The target was a bacterial DUF2200 domain-containing protein.

Target sequence: MQFGKVYPLLVSKAEKKGRTKEEADQIISWLTGYTAEAIEDAVQKQVTYGDFFRNAPRLNPNRKQIKGSVCGVRVEEIAEPLMQEIRYLDKLIDELPKERR

Starting nanobody (VHH), numbered sequentially along the chain: QVQLQESGGGLVQPGGSLRLSCAASGFISSIGWMSWVRQAPGEGREWVSSIQVGDDYTYYDDSVKGRFTIARDNVKNTLYLLMDSLKSDDTAVYYCTTLQFGRGGTRPSFVWGQGTQVTVSS

A model of the two together, with the target as the first chain:
Amino acid sequence: MQFGKVYPLLVSKAEKKGRTKEEADQIISWLTGYTAEAIEDAVQKQVTYGDFFRNAPRLNPNRKQIKGSVCGVRVEEIAEPLMQEIRYLDKLIDELPKERR
Amino acid sequence: QVQLQESGGGLVQPGGSLRLSCAASGFISSIGWMSWVRQAPGEGREWVSSIQVGDDYTYYDDSVKGRFTIARDNVKNTLYLLMDSLKSDDTAVYYCTTLQFGRGGTRPSFVWGQGTQVTVSS
């Protein structure tokens, strides 16, 4: 699956909470070390989710403290490494608090 | 609670320089990531630069790379943005923001300062 097919969904979920594309990008940057331009480049080049994480500049070691369920799965219990990285991102976006303007 | 206060904005000619500051107070031990984000009138928020708290690894948007420098003073818990070679396109309100995590690492939250105006006039 291409990262660029999922990325718009992550942004949309954040925006429905009153957050911005920029805030979604900051979550991705925190997790992976990509800049906002590098994220956009990965979307435009249609990189796979696997290559996106494999080529991440700096996977944040604090991501391993992320706990809880997303889509019915507890992220800390996922054994397959790529799927776990994907679900960390899903969990972080899911947990963003709604912003009151 | 973390509180952020920006300062150092102002009016400057193209080619000029400014140093922005962002003083952080409160539960600063929860801060893992600090950023500068700007917003020009009628535009969305634009990420400018970030620093990873701890090892102080830095990140820059391509539009500011080589002109802006992000830095953090660990003792004062103050984030800086040194802006050189300013252009009219840099005119914006500049916000300091932090990314924090709650207990258990699953509740990310952003704290935003009130912003400081930077105006680059021709």

All structures and outcomes described here were computed, and none was checked by experiment.

The first candidate, D55Y in CDR2, ranked far worse than the starting design. The binder's Asp55 had formed a salt bridge with target Arg58, and with tyrosine there the complex could not be modelled reliably. Losing the charge pair may have contributed, as may the bulk of the ring.

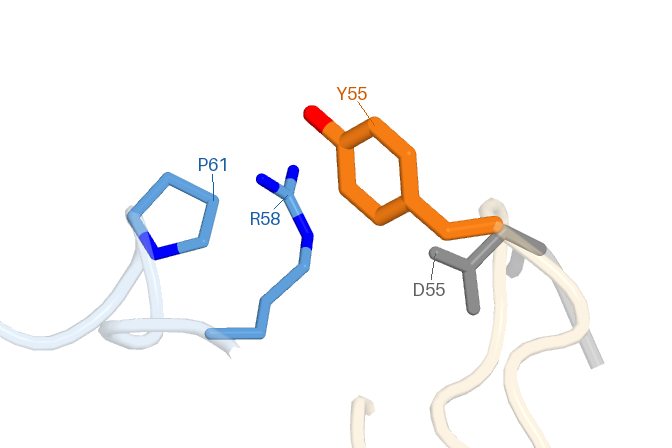
D55Y is shown with the old side chain in gray, the new one in orange, and target Arg58 and Pro61 in blue. Throughout, dashed lines are the polar contacts of just the one model drawn; the text counts only contacts that most of the models share.

F101Y in CDR3 was predicted to be severely damaging. Binder Phe101 had rested against target Trp30, and the variant had no dependable placement on the target. Tyrosine adds only a hydroxyl, which suggested that this site lacked either the room or a partner for a polar group.

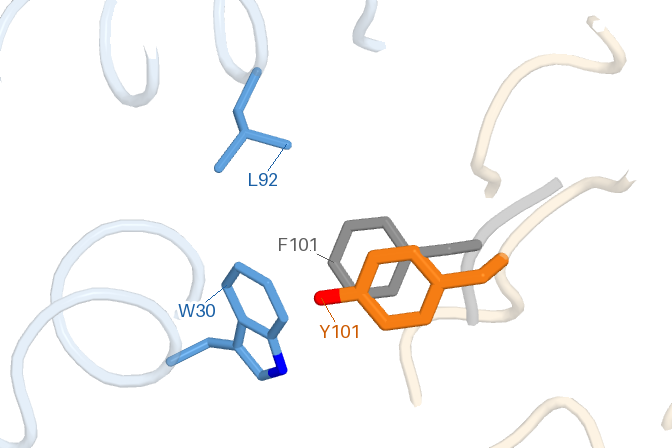
F101Y is laid onto the earlier design's pose, beside target Trp30 and Leu92.

G105D, also in CDR3, came out far behind in the prediction. Binder Gly105 had only grazed target Gln65, Ile66 and Leu92, and the aspartate variant gave no trustworthy complex. A charge near this partly hydrophobic patch may have been costly to strip of water.

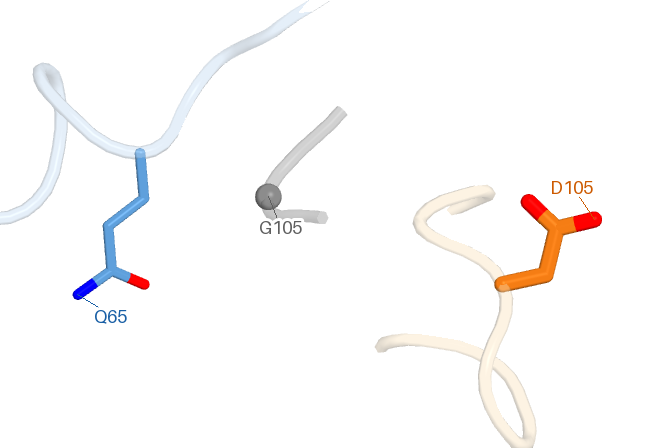
G105D is superimposed on the earlier design's pose, near target Gln65.

With G105Y, the ranking was essentially unchanged, and the starting design remained the current lead. Unlike glycine, the ring lay against target Trp30, Asn62 and Gln65, with a hydrogen bond to Asn62, and the backbone of binder Arg107 bonded to target Glu95. Losses may have offset these gains: binder Trp33 lost its hydrogen bond and Trp47 its packing with target Gln26, while binder Thr106 left target Ile66.

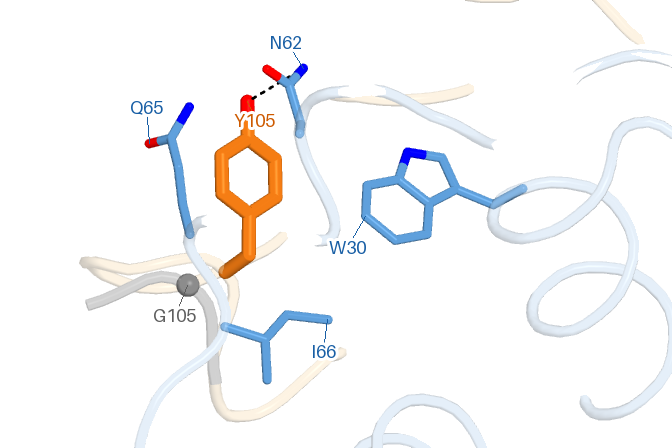
G105Y is shown with target Trp30, Asn62, Gln65 and Ile66.

G105F was predicted to improve binding and became the current lead. Phenylalanine covered the same three target residues as tyrosine, and the binder again gained the Arg107 backbone bond and lost the Thr106 contact. This time, however, both contacts with target Gln26 survived. A plain aromatic ring apparently filled the space beside target Trp30 with less disturbance elsewhere.

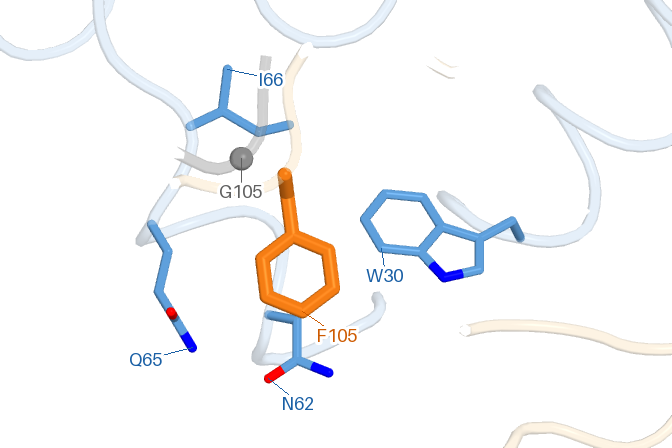
G105F appears among target Trp30, Asn62, Gln65 and Ile66.

S35Q in CDR1 ranked worse than the new lead. Glutamine formed a hydrogen bond to target Gln26, as serine had, but binder Trp33 lost its own bond to that residue and binder Val37 separated from target Glu22. Although binder Phe105 reached target Ile66, the longer side chain at position 35 seemed to supply the same bond at its neighbours' expense.

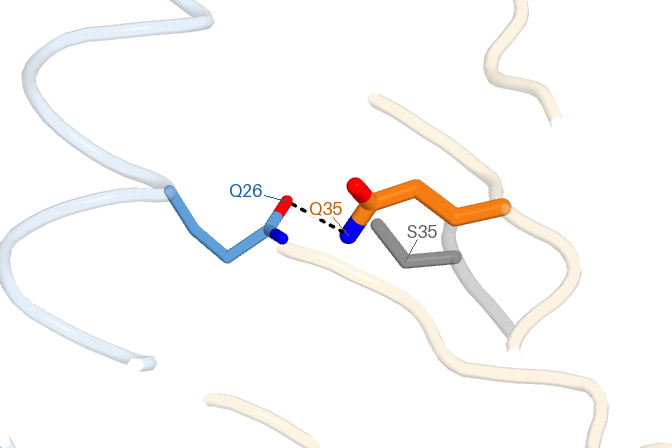
S35Q is shown next to target Gln26.

The CDR3 pair P108V and F110I came out behind. Binder Val108 kept proline's contacts with target Leu92 and Glu95 but not Ile27 or Leu96. Binder Ile110 gained a backbone hydrogen bond to target Arg19 while giving up the ring's packing on Gln26 and Ile27. Despite some new contacts elsewhere, binder Trp33 and Ser35 also lost their bonds to target Gln26. Thinner coverage of that helix was a plausible cause, though neither substitution could be blamed individually.

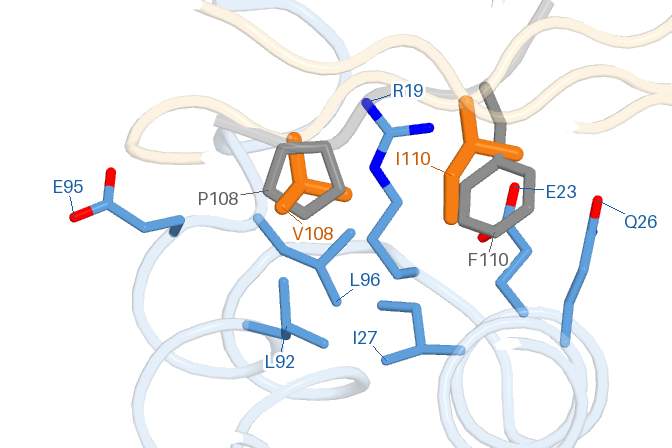
P108V and F110I are shown with target Arg19, Glu23, Gln26, Ile27, Leu92, Glu95 and Leu96.

D55I was predicted to impair binding. The salt bridge to target Arg58 gave way to a glancing contact, and binder Tyr59 lost its hydrogen bond to the same arginine. Two different uncharged replacements had now fared poorly, supporting a role for the negative charge at binder position 55.

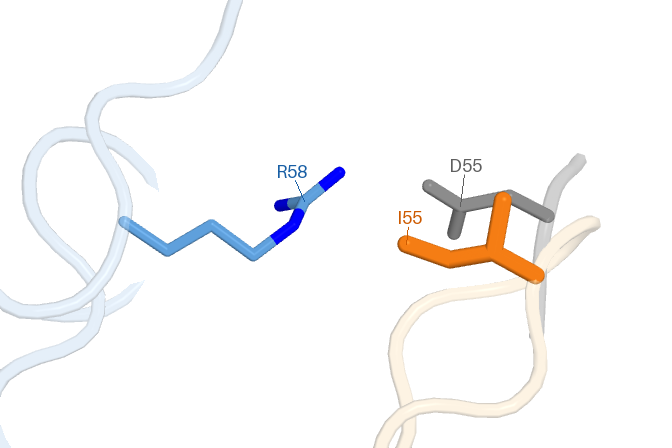
D55I appears opposite target Arg58.

A candidate combining R107K and P108F ranked worse. Binder Lys107 made no lasting contact, whereas the arginine's backbone had bonded to target Glu95. Binder Phe108 touched the same target residues as proline, so its extra bulk reached nothing new. Contacts were also lost from binder Tyr59 to target Arg58, Phe105 to target Asn62, and Trp112 to target Glu22. The effects of the two substitutions could not be separated.

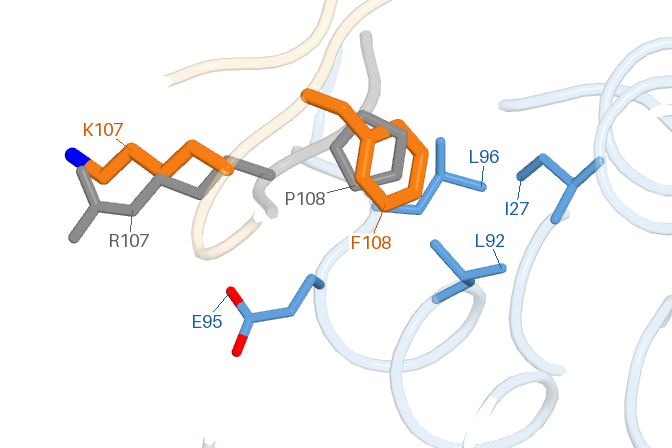
P108F and R107K are shown with target Ile27, Leu92, Glu95 and Leu96.

W33I in CDR1 was predicted to be damaging. The binder's tryptophan had hydrogen-bonded to target Gln26 and lain against Ser29 and Trp30, of which isoleucine retained only Trp30. Binder Ile31 and Gln52 gained hydrogen bonds to that residue, but binder Val37, Tyr59 and Arg107 each lost an interaction. The short, branched side chain may have been unable to span this stretch of helix.

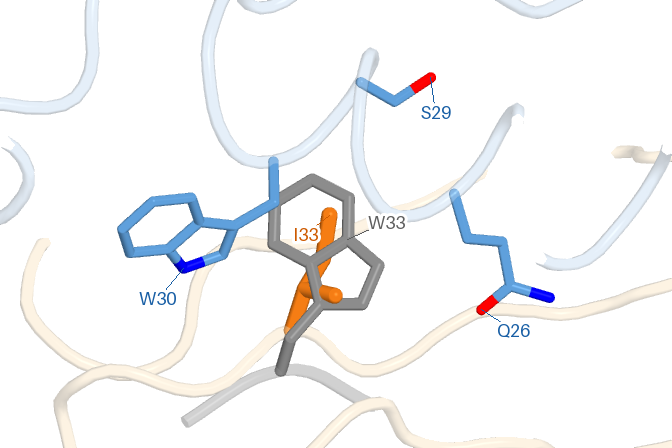
W33I is shown beside target Gln26, Ser29 and Trp30.

Together, S35D and F105W fell far behind the current lead. Binder Ser35 had bonded to target Gln26, and binder Phe105 had covered target Trp30, Asn62 and Gln65. No credible arrangement emerged for the variant, so contacts could not explain the result. A buried charge, an oversized ring or both could have been responsible.

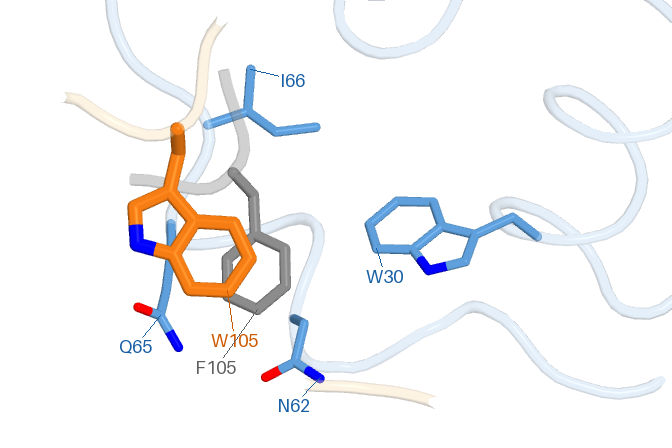
F105W is shown with target Trp30, Asn62, Gln65 and Ile66.

W33M came out ahead in the prediction and was carried forward with G105F. Methionine gave up tryptophan's hydrogen bond and its contact with target Ser29, but packed against both Gln26 and Trp30. Binder Gln52 gained bonds to target Arg58 and the Trp30 backbone, while binder Tyr59 switched its bond from target Arg58 to the Ser29 backbone. The backbone bond from binder Arg107 was lost. A flexible, unbranched chain probably suited the site because it reached target Gln26, as isoleucine had not, while letting nearby polar groups settle.

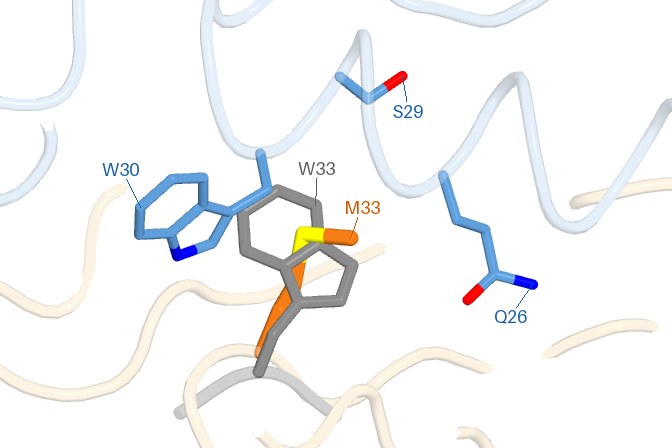
W33M appears alongside target Gln26, Ser29 and Trp30.

G54V in CDR2 was predicted to be tolerated, with no clear change in rank, and was not retained. The binder's glycine had made no persistent contact, and valine merely brushed target Arg58, Asn60 and Asn62. The position appeared to have room for a side chain but little for valine to grip.

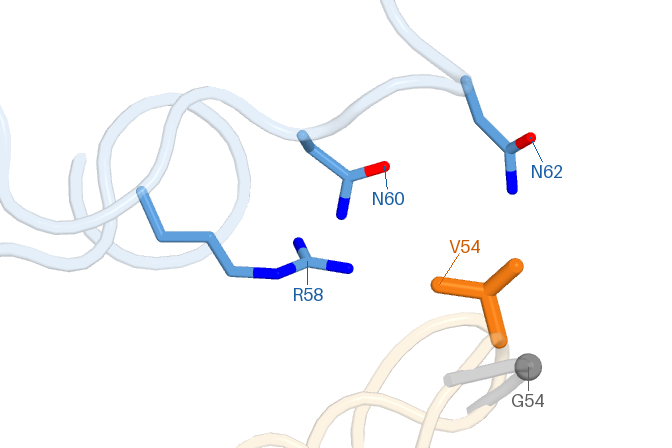
G54V is shown near target Arg58, Asn60 and Asn62.

On its own, P108V ranked better and joined the current lead. Valine kept proline's contacts with target Ile27, Glu95 and Leu96, added Leu92, and formed a main-chain hydrogen bond with the backbone of Glu95. Binder Phe105 also gained contact with target Ile66. Proline lacks a backbone NH, so replacing it plausibly enabled the new bond. This cast suspicion on F110I in the earlier pair, although that candidate had also lacked W33M.

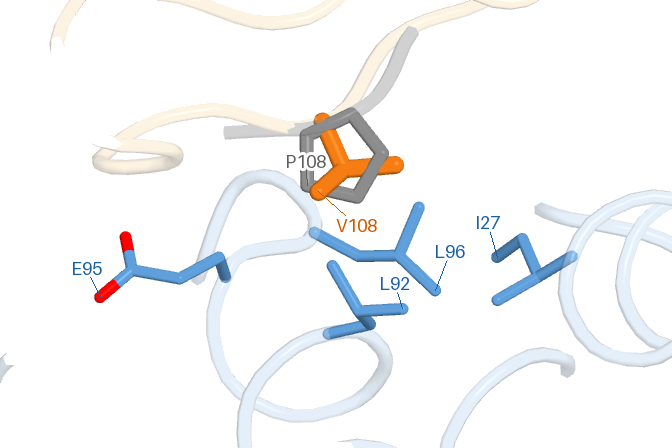
P108V is shown among target Ile27, Leu92, Glu95 and Leu96.

R107Y with F110D was predicted to impair binding severely. Binder Arg107 had only skimmed target Glu95, whereas binder Phe110 had lain across target Arg19, Glu23, Gln26 and Ile27. The variant could not be positioned with any certainty. Replacing a well-packed ring with an acid near target Glu23 seemed the likelier cause, but neither substitution was tested alone.

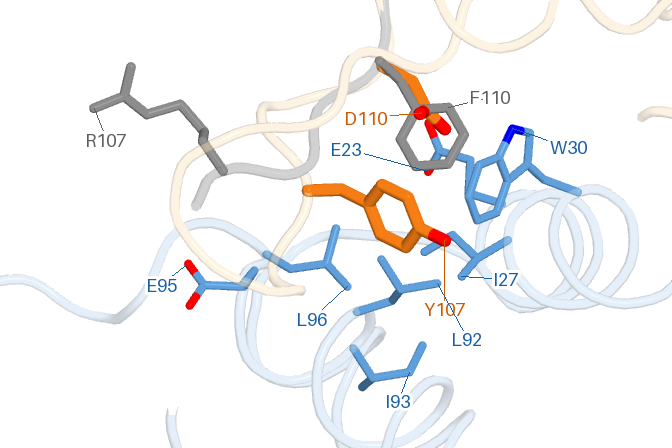
F110D and R107Y are laid onto the earlier design's pose, with target residues including Glu23, Ile27, Glu95 and Leu96.

F105P ranked far worse. The ring's contacts with target Trp30, Gln65 and Ile66 disappeared, leaving proline in faint contact with target Lys67. Binder Val108 also lost its backbone bond to target Glu95, and new packing by binder Phe110 and Trp112 did not compensate. Proline probably both emptied the site and altered the shape of CDR3.

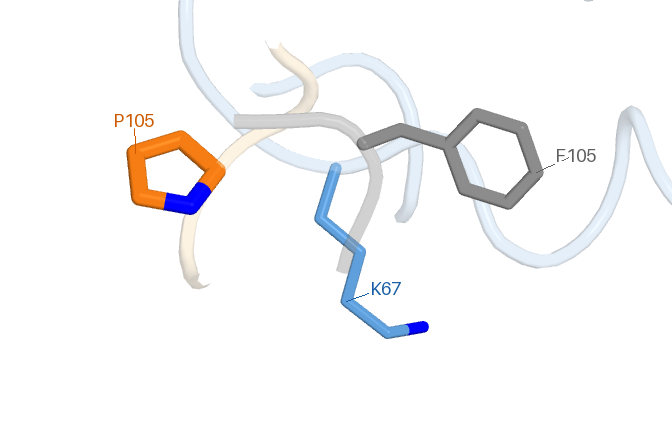
F105P is shown near target Lys67, with the old binder laid onto the new pose.

The F105M candidate came out behind the current lead. Methionine touched target Trp30, Gln65 and Ile66 just as phenylalanine had, and the only loss was between binder Phe110 and target Arg19. The contacts therefore explained little, though a flat, rigid ring may have fitted against target Trp30 better than a flexible chain.

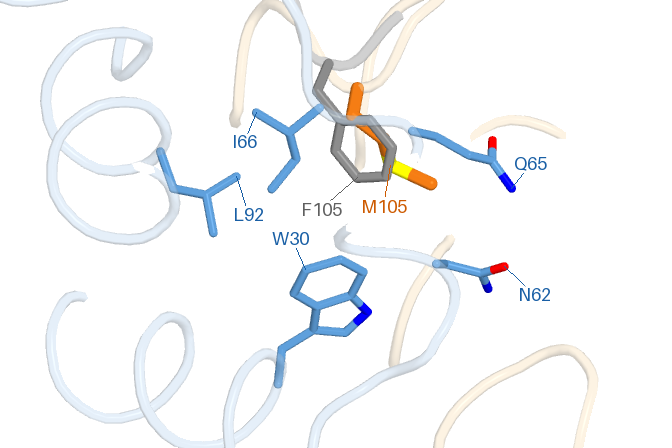
F105M appears with target Trp30, Asn62, Gln65, Ile66 and Leu92.

G104M in CDR3 left the ranking about level and was not adopted. The binder's glycine had been in marginal contact with target Gln65 and Lys67, and methionine settled against Lys67. Packing on a flexible loop lysine apparently offered little net benefit.

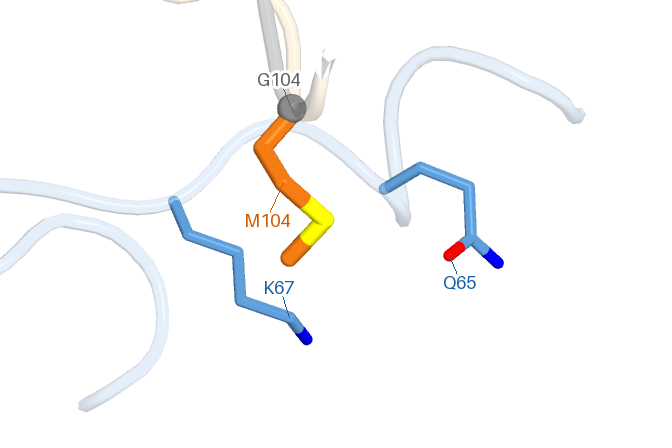
G104M is shown beside target Gln65 and Lys67.

The combination of T106S and S109W in CDR3 was predicted to be advantageous and became the current lead. Binder position 106 only grazed target Glu95 before and after, and position 109 made no stable target contact as either serine or tryptophan. Binder Phe110 lost its contact with target Arg19. The contacts did not account for the gain, and neither substitution could be credited alone.

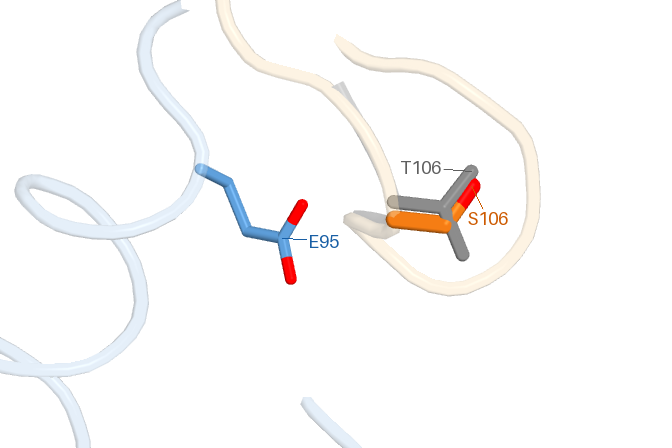
T106S is shown next to target Glu95.

The best design overall carried W33M, G105F, T106S, P108V and S109W. It ranked far better than the starting nanobody, and its interface was predicted with confidence.

Final sequence: QVQLQESGGGLVQPGGSLRLSCAASGFISSIGMMSWVRQAPGEGREWVSSIQVGDDYTYYDDSVKGRFTIARDNVKNTLYLLMDSLKSDDTAVYYCTTLQFGRGFSRVWFVWGQGTQVTVSS

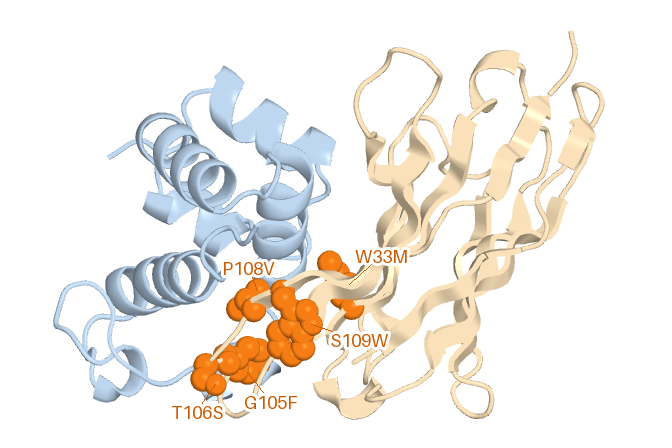
The whole final complex is shown with the target in pale blue, the binder in pale orange, and the side chains that differ from the start as orange spheres.

Overall, the predictions favored a binder that covered target Ile27, Trp30, Leu92 and Leu96 with hydrophobic side chains, supplied here by Met33, Leu99, Phe101, Phe105, Val108 and Phe110. Among the residues tried, they preferred phenylalanine at binder positions 101 and 105, flexible methionine at 33, and valine, with its backbone free to bond, at 108. Around this core, they favored a small hydrogen-bonding residue at binder position 35 for target Gln26 and an acid at 55 for target Arg58. Binder Gln52, Tyr59 and Trp112 contributed further hydrogen bonds but were never varied.

The predictions disfavored removing the charge at binder position 55, adding a hydroxyl at 101, lengthening 35 to glutamine, and placing isoleucine at 33. At 105, aspartate and proline were strongly disfavored, and methionine fell short of phenylalanine. Replacing binder Phe110 also appeared best avoided, although that evidence came only from paired substitutions.